The binder covers a surface made of an extended loop near the target's N-terminus, a short helix and neighbouring strands, where aromatic rings and prolines lie among charged side chains. The target is a plasmid replication, integration and excision activator from Kutzneria, possibly a single domain of it, and the binder is a three-helix minibinder of 64 residues. All structures and binding effects described here come from computation, and none has been measured in an experiment.

Target sequence: MPAPQDVRFFVEFDEWFPQGLFLMGEITQVFEYQSQEDRAKGRPVRPMVDPVTGLNIYRGQCSDPAAEKAREQVVTVEFLAKVQPVPPAAVAPNVPVRAVVLEGMTVRPRPESSGQAKWLVYQVRATGLRGVQTGGGSSGRSRAGGESAGAEKSAA

Starting binder: NEEKEKLEKAKEKVRKIVEKMKEEIKKGFSVKRFKEFFKEVYDIAGDNEEFLLELAKIVYEAKQ

This is the structural model for those sequences.
């Protein structure tokens, strides 16, 4: 991997999220803001595109169970992709939570504040995601994806 | 002139943090310690991305 040219750099998913990462709800496409003038002129809504890669940007809200501070438990992941990323199956029926592994993962430290509190957040980006293998399958190359939606949940 | 001296003192503090980070990464990478080092740099230099980029390069070098 090339050396970083800005504060964004590659990290290993298992090191950054040692207890995994859980996608809450859906991944949605990000669009450019439209001004009131643009709407009045009938201009189309444009997908937000990363200027470096030319890829569309999508967002998913995730939960990091290893986070100790409440503000770090929610992780917004941005996906850079040509098409809508497809999340894996839910961890359980009727529970819209999906265990994910981020591919091509990078982070960028950014300052953030709320009122007088200040902290660093780490903007997380990925180029894709995949499901978590359940059970002891070390050769976790899932070829099909046509398995039933009742995908396995971790043993608790 | 005072601003130059303040900047040079900040650079020296950041370099000490960088050296400490290099030492700790040799013993094993920790995301918690990594975040703490970035926080220390942020407390010294604020939004100065040059210093934050320097830390990012150290992480990259340590993980080759």

At the start, the binder's second helix lays V31, F34, K35 and F38 across a patch formed by target F9, E15, W16, P109 and Y122. Further along, binder Y42 and D47 meet target P111. The third helix follows the target's N-terminal loop, and its E49 forms a salt bridge with target R108.

Trial 1 makes the change V59I in the third helix, and predicted binding is unchanged. The valine rests on target F9, whereas the isoleucine, one carbon larger, keeps no steady contact. That touch seems to count for little here, and the starting design remains the running best.

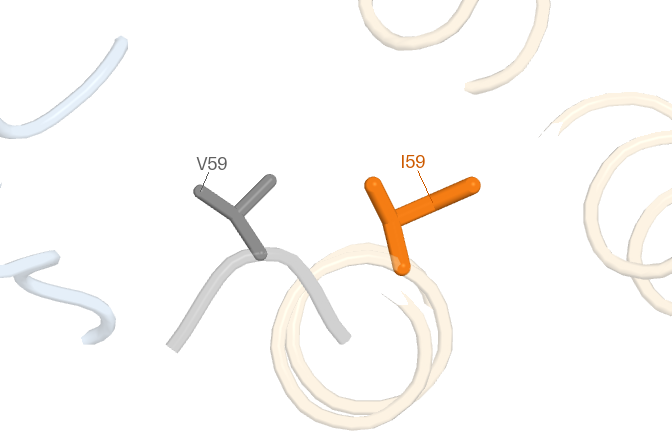
V59I, with no target residue near enough to draw; in the close-ups the old side chain is gray, the new one orange and target residues blue. Dashes in these pictures mark polar contacts in a single prediction; the description keeps to bonds found in a majority of the models.

Trial 2, K57F in the same helix, ranks about level with the running best. The lysine only grazes target P4, while the phenylalanine packs against target V7. Binder Y42, L52 and A56 pick up contacts, but binder L53 loses V7, so gains and losses may cancel. The change is not kept.

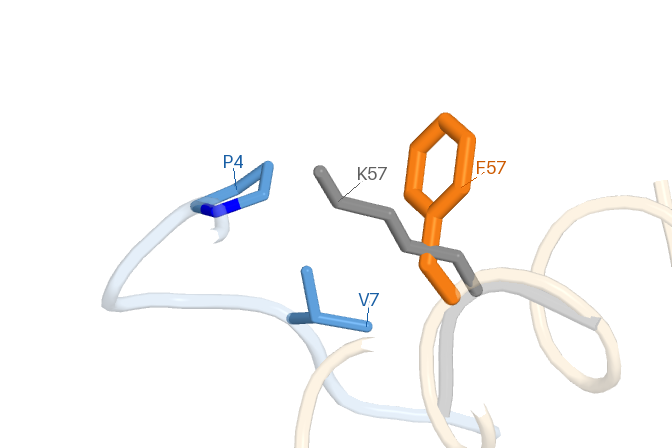
K57F beside target P4 and V7.

Trial 3 combines F38R, A56E, K57W and K63Y, and the design ranks worse. No reliable pose emerges, so only the old contacts can guide an explanation. Binder F38 sits on target F9 and P109, and binder A56 on target V7 and F9, while the two lysines hardly reach the target. Placing charges against those nonpolar groups is a plausible cost, though no single change is isolated. All are dropped.

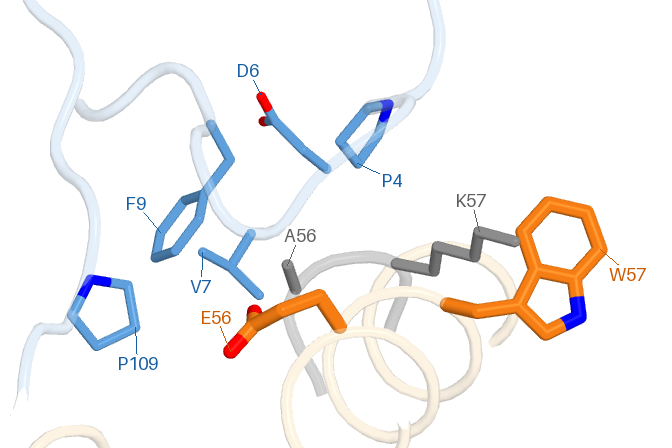
A56E and K57W laid onto the earlier pose, near target P4, D6, V7, F9 and P109.

In trial 4, D47M in the loop between the second and third helices improves the modelled interface. The aspartate touches target P111 alone; the methionine spans both P109 and P111. The pose shifts, and binder L52 comes to rest on target F9. A flexible nonpolar chain probably suits proline rings better than a carboxylate, which is costly to strip of water. This design becomes the running best.

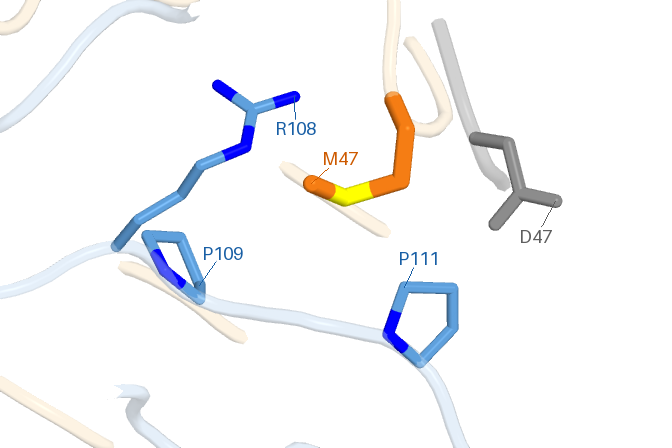
D47M with target R108, P109 and P111.

Trial 5 brings K32M, F34Q, K35G and L53F, which together are predicted to destabilize the complex severely. The variant cannot be placed with confidence. Beforehand, binder F34 packs on target F9 and W16, binder K35 on target W16 and Y122, and binder L53 on target V7, with binder K32 at the fringe. Glycine removes the lysine's packing and tends to loosen a helix, which may contribute, but the blame cannot be divided. The set is discarded.

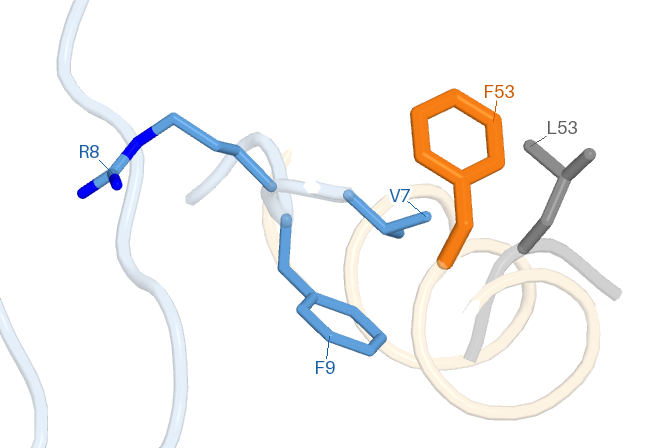
L53F laid onto the earlier pose, near target V7, R8 and F9.

With Y42K, L52M and A56K in trial 6, predicted binding is greatly reduced. Again there is no dependable pose. All three original side chains face nonpolar partners: binder Y42 meets target P111 and L120, binder L52 meets target V7 and F9, and binder A56 meets F9. The lysines would bring charge to these spots, and at position 56 much more bulk, which is a likely but unproven cause. The running best stands.

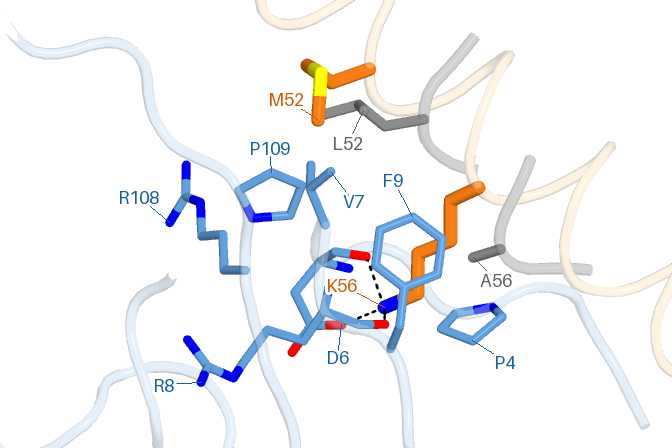
A56K and L52M near target V7, F9, R108 and P109.

Trial 7 tests K57R alone, and it ranks worse. The lysine has no steady target contact in the running best, and the arginine variant yields no trustworthy pose. The contacts do not explain why so mild a swap should hurt, and it is not adopted.

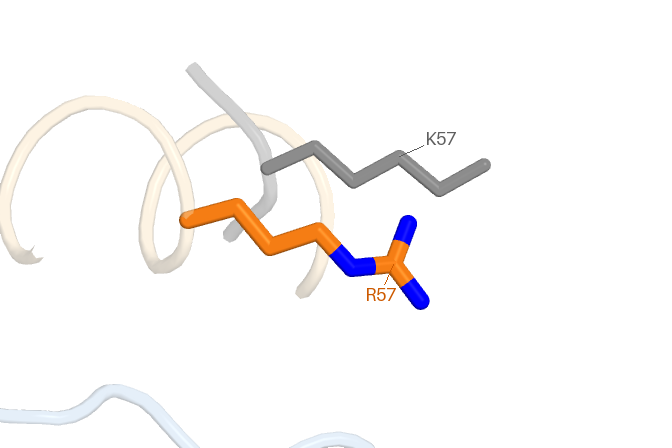
K57R laid onto the earlier pose, with no target residue near enough to draw.

Trial 8 joins E12K, Y42F and I44L, and predicted binding is improved. Binder positions 12 and 44 make no steady target contact before or after. At position 42, the phenylalanine keeps the tyrosine's contacts with target P111 and L120 and adds K118 and W119. The pose shifts: binder V31 gains a backbone hydrogen bond to target E15 and binder F34 reaches target V107 and Y122, while binder F29, M47 and L52 lose target E15, P109 and F9, respectively. Shedding the hydroxyl may let the ring settle more closely, although the other changes could matter too. All three enter the running best.

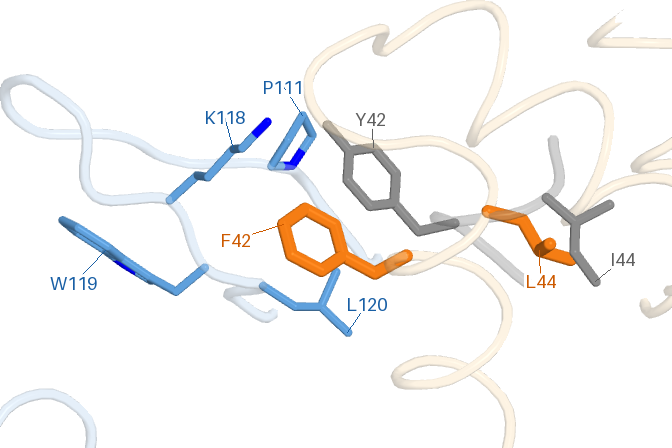
Y42F and I44L, with target P111, K118, W119 and L120.

Trial 9, F34A in the second helix, is predicted to stabilize the complex. The phenylalanine packs on target F9, W16, V107 and Y122, and the alanine has no steady contact at all. Binder V31 also loses its hydrogen bond, while binder A56 gains target P109. The contacts alone hardly account for the gain. Perhaps the ring crowds the interface, and a small, helix-favoring residue lets its neighbours seat better. A34 is carried forward.

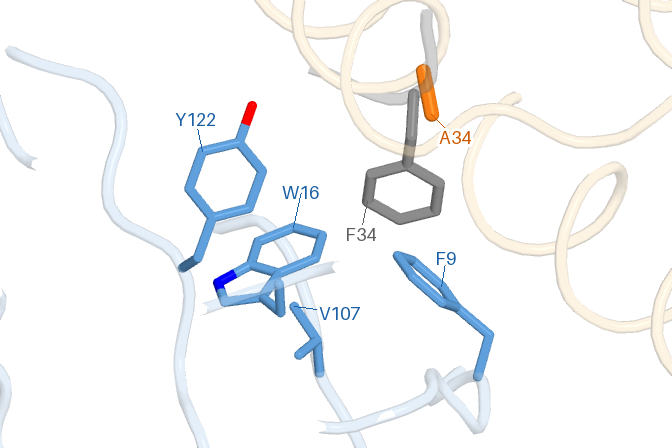
F34A with target F9, W16, V107 and Y122.

Under M47L, L52P and L53T in trial 10, the modelled interface deteriorates sharply. Binder M47 by now lies along target P111, E112, S113 and K118; leucine gives up E112 and S113 and picks up W119. Proline at binder position 52 keeps target R110 and P111 but loses L120, and threonine at 53 only brushes target Q5 and R108, where leucine packed on R108. Proline also lacks the amide hydrogen used in helical bonding, so distortion of the third helix may add to the thinner packing. None is retained.

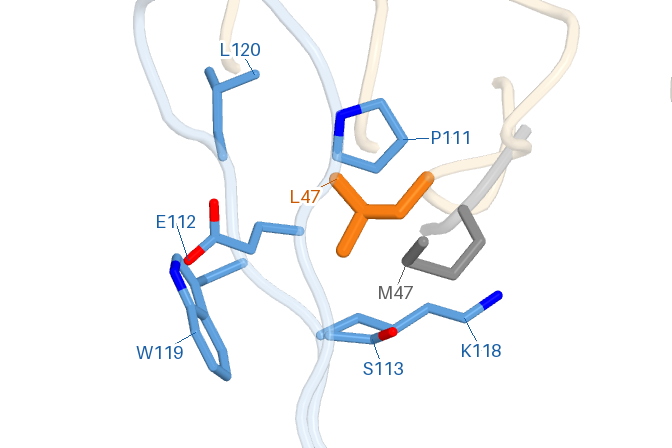
M47L with target P111, E112, S113, K118, W119 and L120.

Trial 11 changes the third helix with L53N, K57R, V59I and K63R, and the result ranks better. Binder position 53 moves from target R108 to V7. Where the lysine scarcely touched target V7, binder R57 packs on D6 and V7 and forms a salt bridge with D6. Binder I59 stays on target F9, as the valine did. Binder R63 trades the lysine's packing on target F10 for a hydrogen bond to its backbone and a salt bridge with target E15. Elsewhere, binder F29 regains E15 and binder Y60 leaves F9.

Arginine's broad, charged tip suits these acidic and backbone partners, but the credit belongs to the group. On earlier designs V59I alone was neutral and K57R alone ranked worse, so context appears to matter. All four pass into the running best.

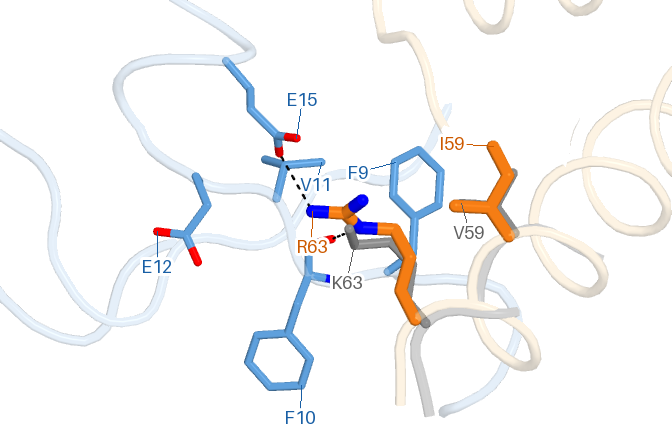
K63R and V59I with target F9, F10, V11, E12 and E15.

Trial 12 introduces K35H in the second helix, and predicted binding is reduced. The lysine lies across target W16 and Y122. Histidine hydrogen-bonds to Y122 and packs on it but no longer reaches W16, and both binder F29 and R63 lose their contacts with target E15. A long chain that spans both rings seems worth more than the new hydrogen bond, so K35 stays.

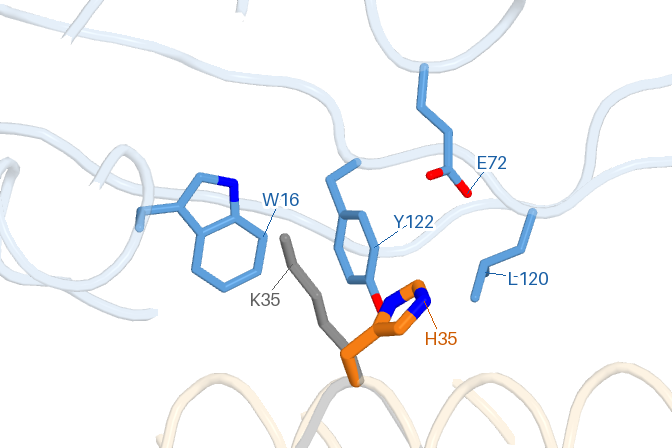
K35H with target W16, E72, L120 and Y122.

Trial 13, K13E in the first helix, leaves the ranking essentially where it was. Neither side chain holds a contact with the target, which probably explains why reversing the charge matters so little. The lysine is kept.

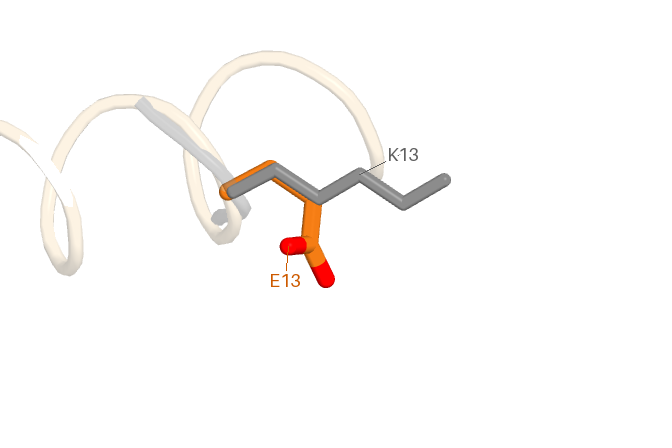
K13E, with no target residue near enough to draw.

Trial 14 applies K39E, G46I, M47H and I59M, and the design ranks far worse. Binder E39, replacing a lysine that barely met the target, packs on target L120 and forms a salt bridge with K69, but also sits near the like-charged target E72. Binder I46 loses the glycine's faint touch on target P111, and binder H47 keeps only target K118 from the methionine's broad footprint. Binder M59 remains on target F9, while binder A56 loses it. Lost loop packing and charge repulsion are both plausible causes, and the set is rejected.

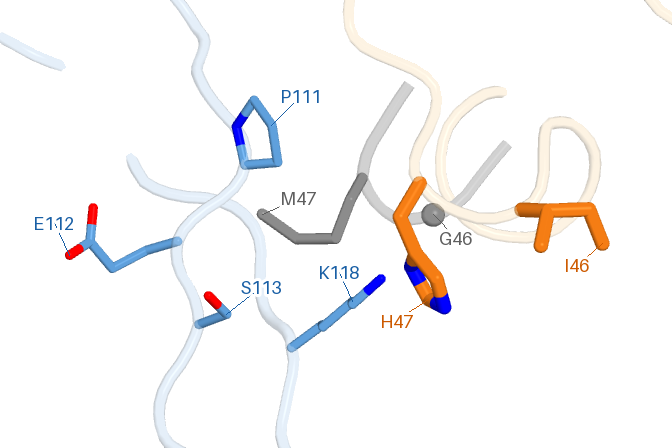
M47H and G46I with target P111, E112, S113 and K118.

In trial 15, E2L at the start of the first helix has no appreciable effect on predicted binding. Neither residue engages the target, so the added nonpolar surface has no partner there. The running best is unaltered.

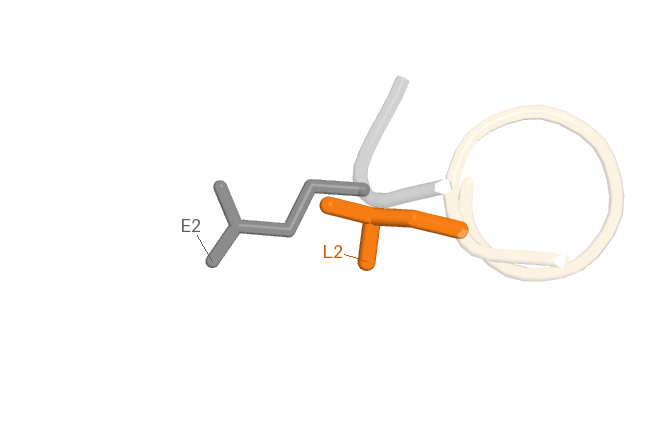
E2L, with no target residue near enough to draw.

Trial 16 makes the change R57Q, and the modelled interface is about as good as before. The glutamine packs on target P4, giving up the arginine's contacts with D6 and V7, salt bridge included. Binder N53 gains target Q5 and a hydrogen bond to the V7 backbone, while binder Y60 loses target D6 and binder E49 comes close to its like charge. The salt bridge thus appears replaceable, though R57 is retained.

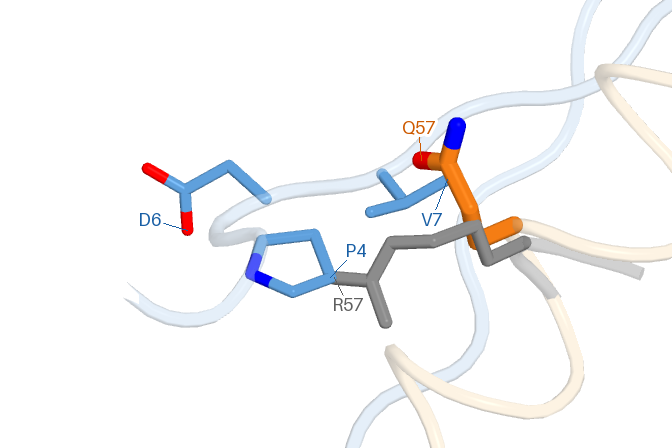
R57Q with target P4, D6 and V7.

The overall best is the design from trial 11, which carries E12K, F34A, Y42F, I44L, D47M, L53N, K57R, V59I and K63R. It ranks far better than the start, and its interface is predicted with confidence.

Final binder: NEEKEKLEKAKKKVRKIVEKMKEEIKKGFSVKRAKEFFKEVFDLAGMNEEFLNELARIIYEARQ

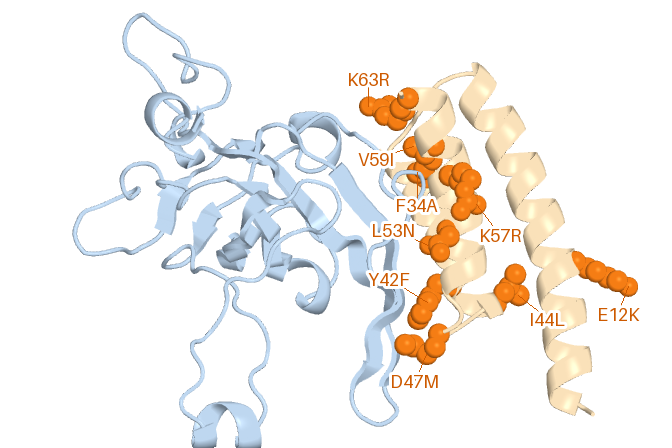
The whole final complex, with the target pale blue, the binder pale orange and the side chains that differ from the start as orange spheres.

For this target, the predictions favor nonpolar packing on two neighbouring patches. Around target V7, F9 and P109, the binder offers an aromatic F38, a small A56 and an aliphatic residue at 59. Around target P111 and L120, it offers F42, L52 and a long, flexible M47, which outranks aspartate in a direct comparison. At target W16 and Y122, the favored arrangement is binder V31 and a long K35, with alanine preferred over phenylalanine at 34.

Complementary charges line the rim, with binder E49 against target R108 and R110, and binder R63 against target E15, though neither is tested alone. Binder position 57 accepts several side chains depending on context, and the first-helix positions changed singly make little difference. The predictions disfavor histidine at 35. On the weaker evidence of grouped changes, they also argue against charges at 38, 42 or 56, shorter side chains in place of M47, and glycine or proline within the contacting helices.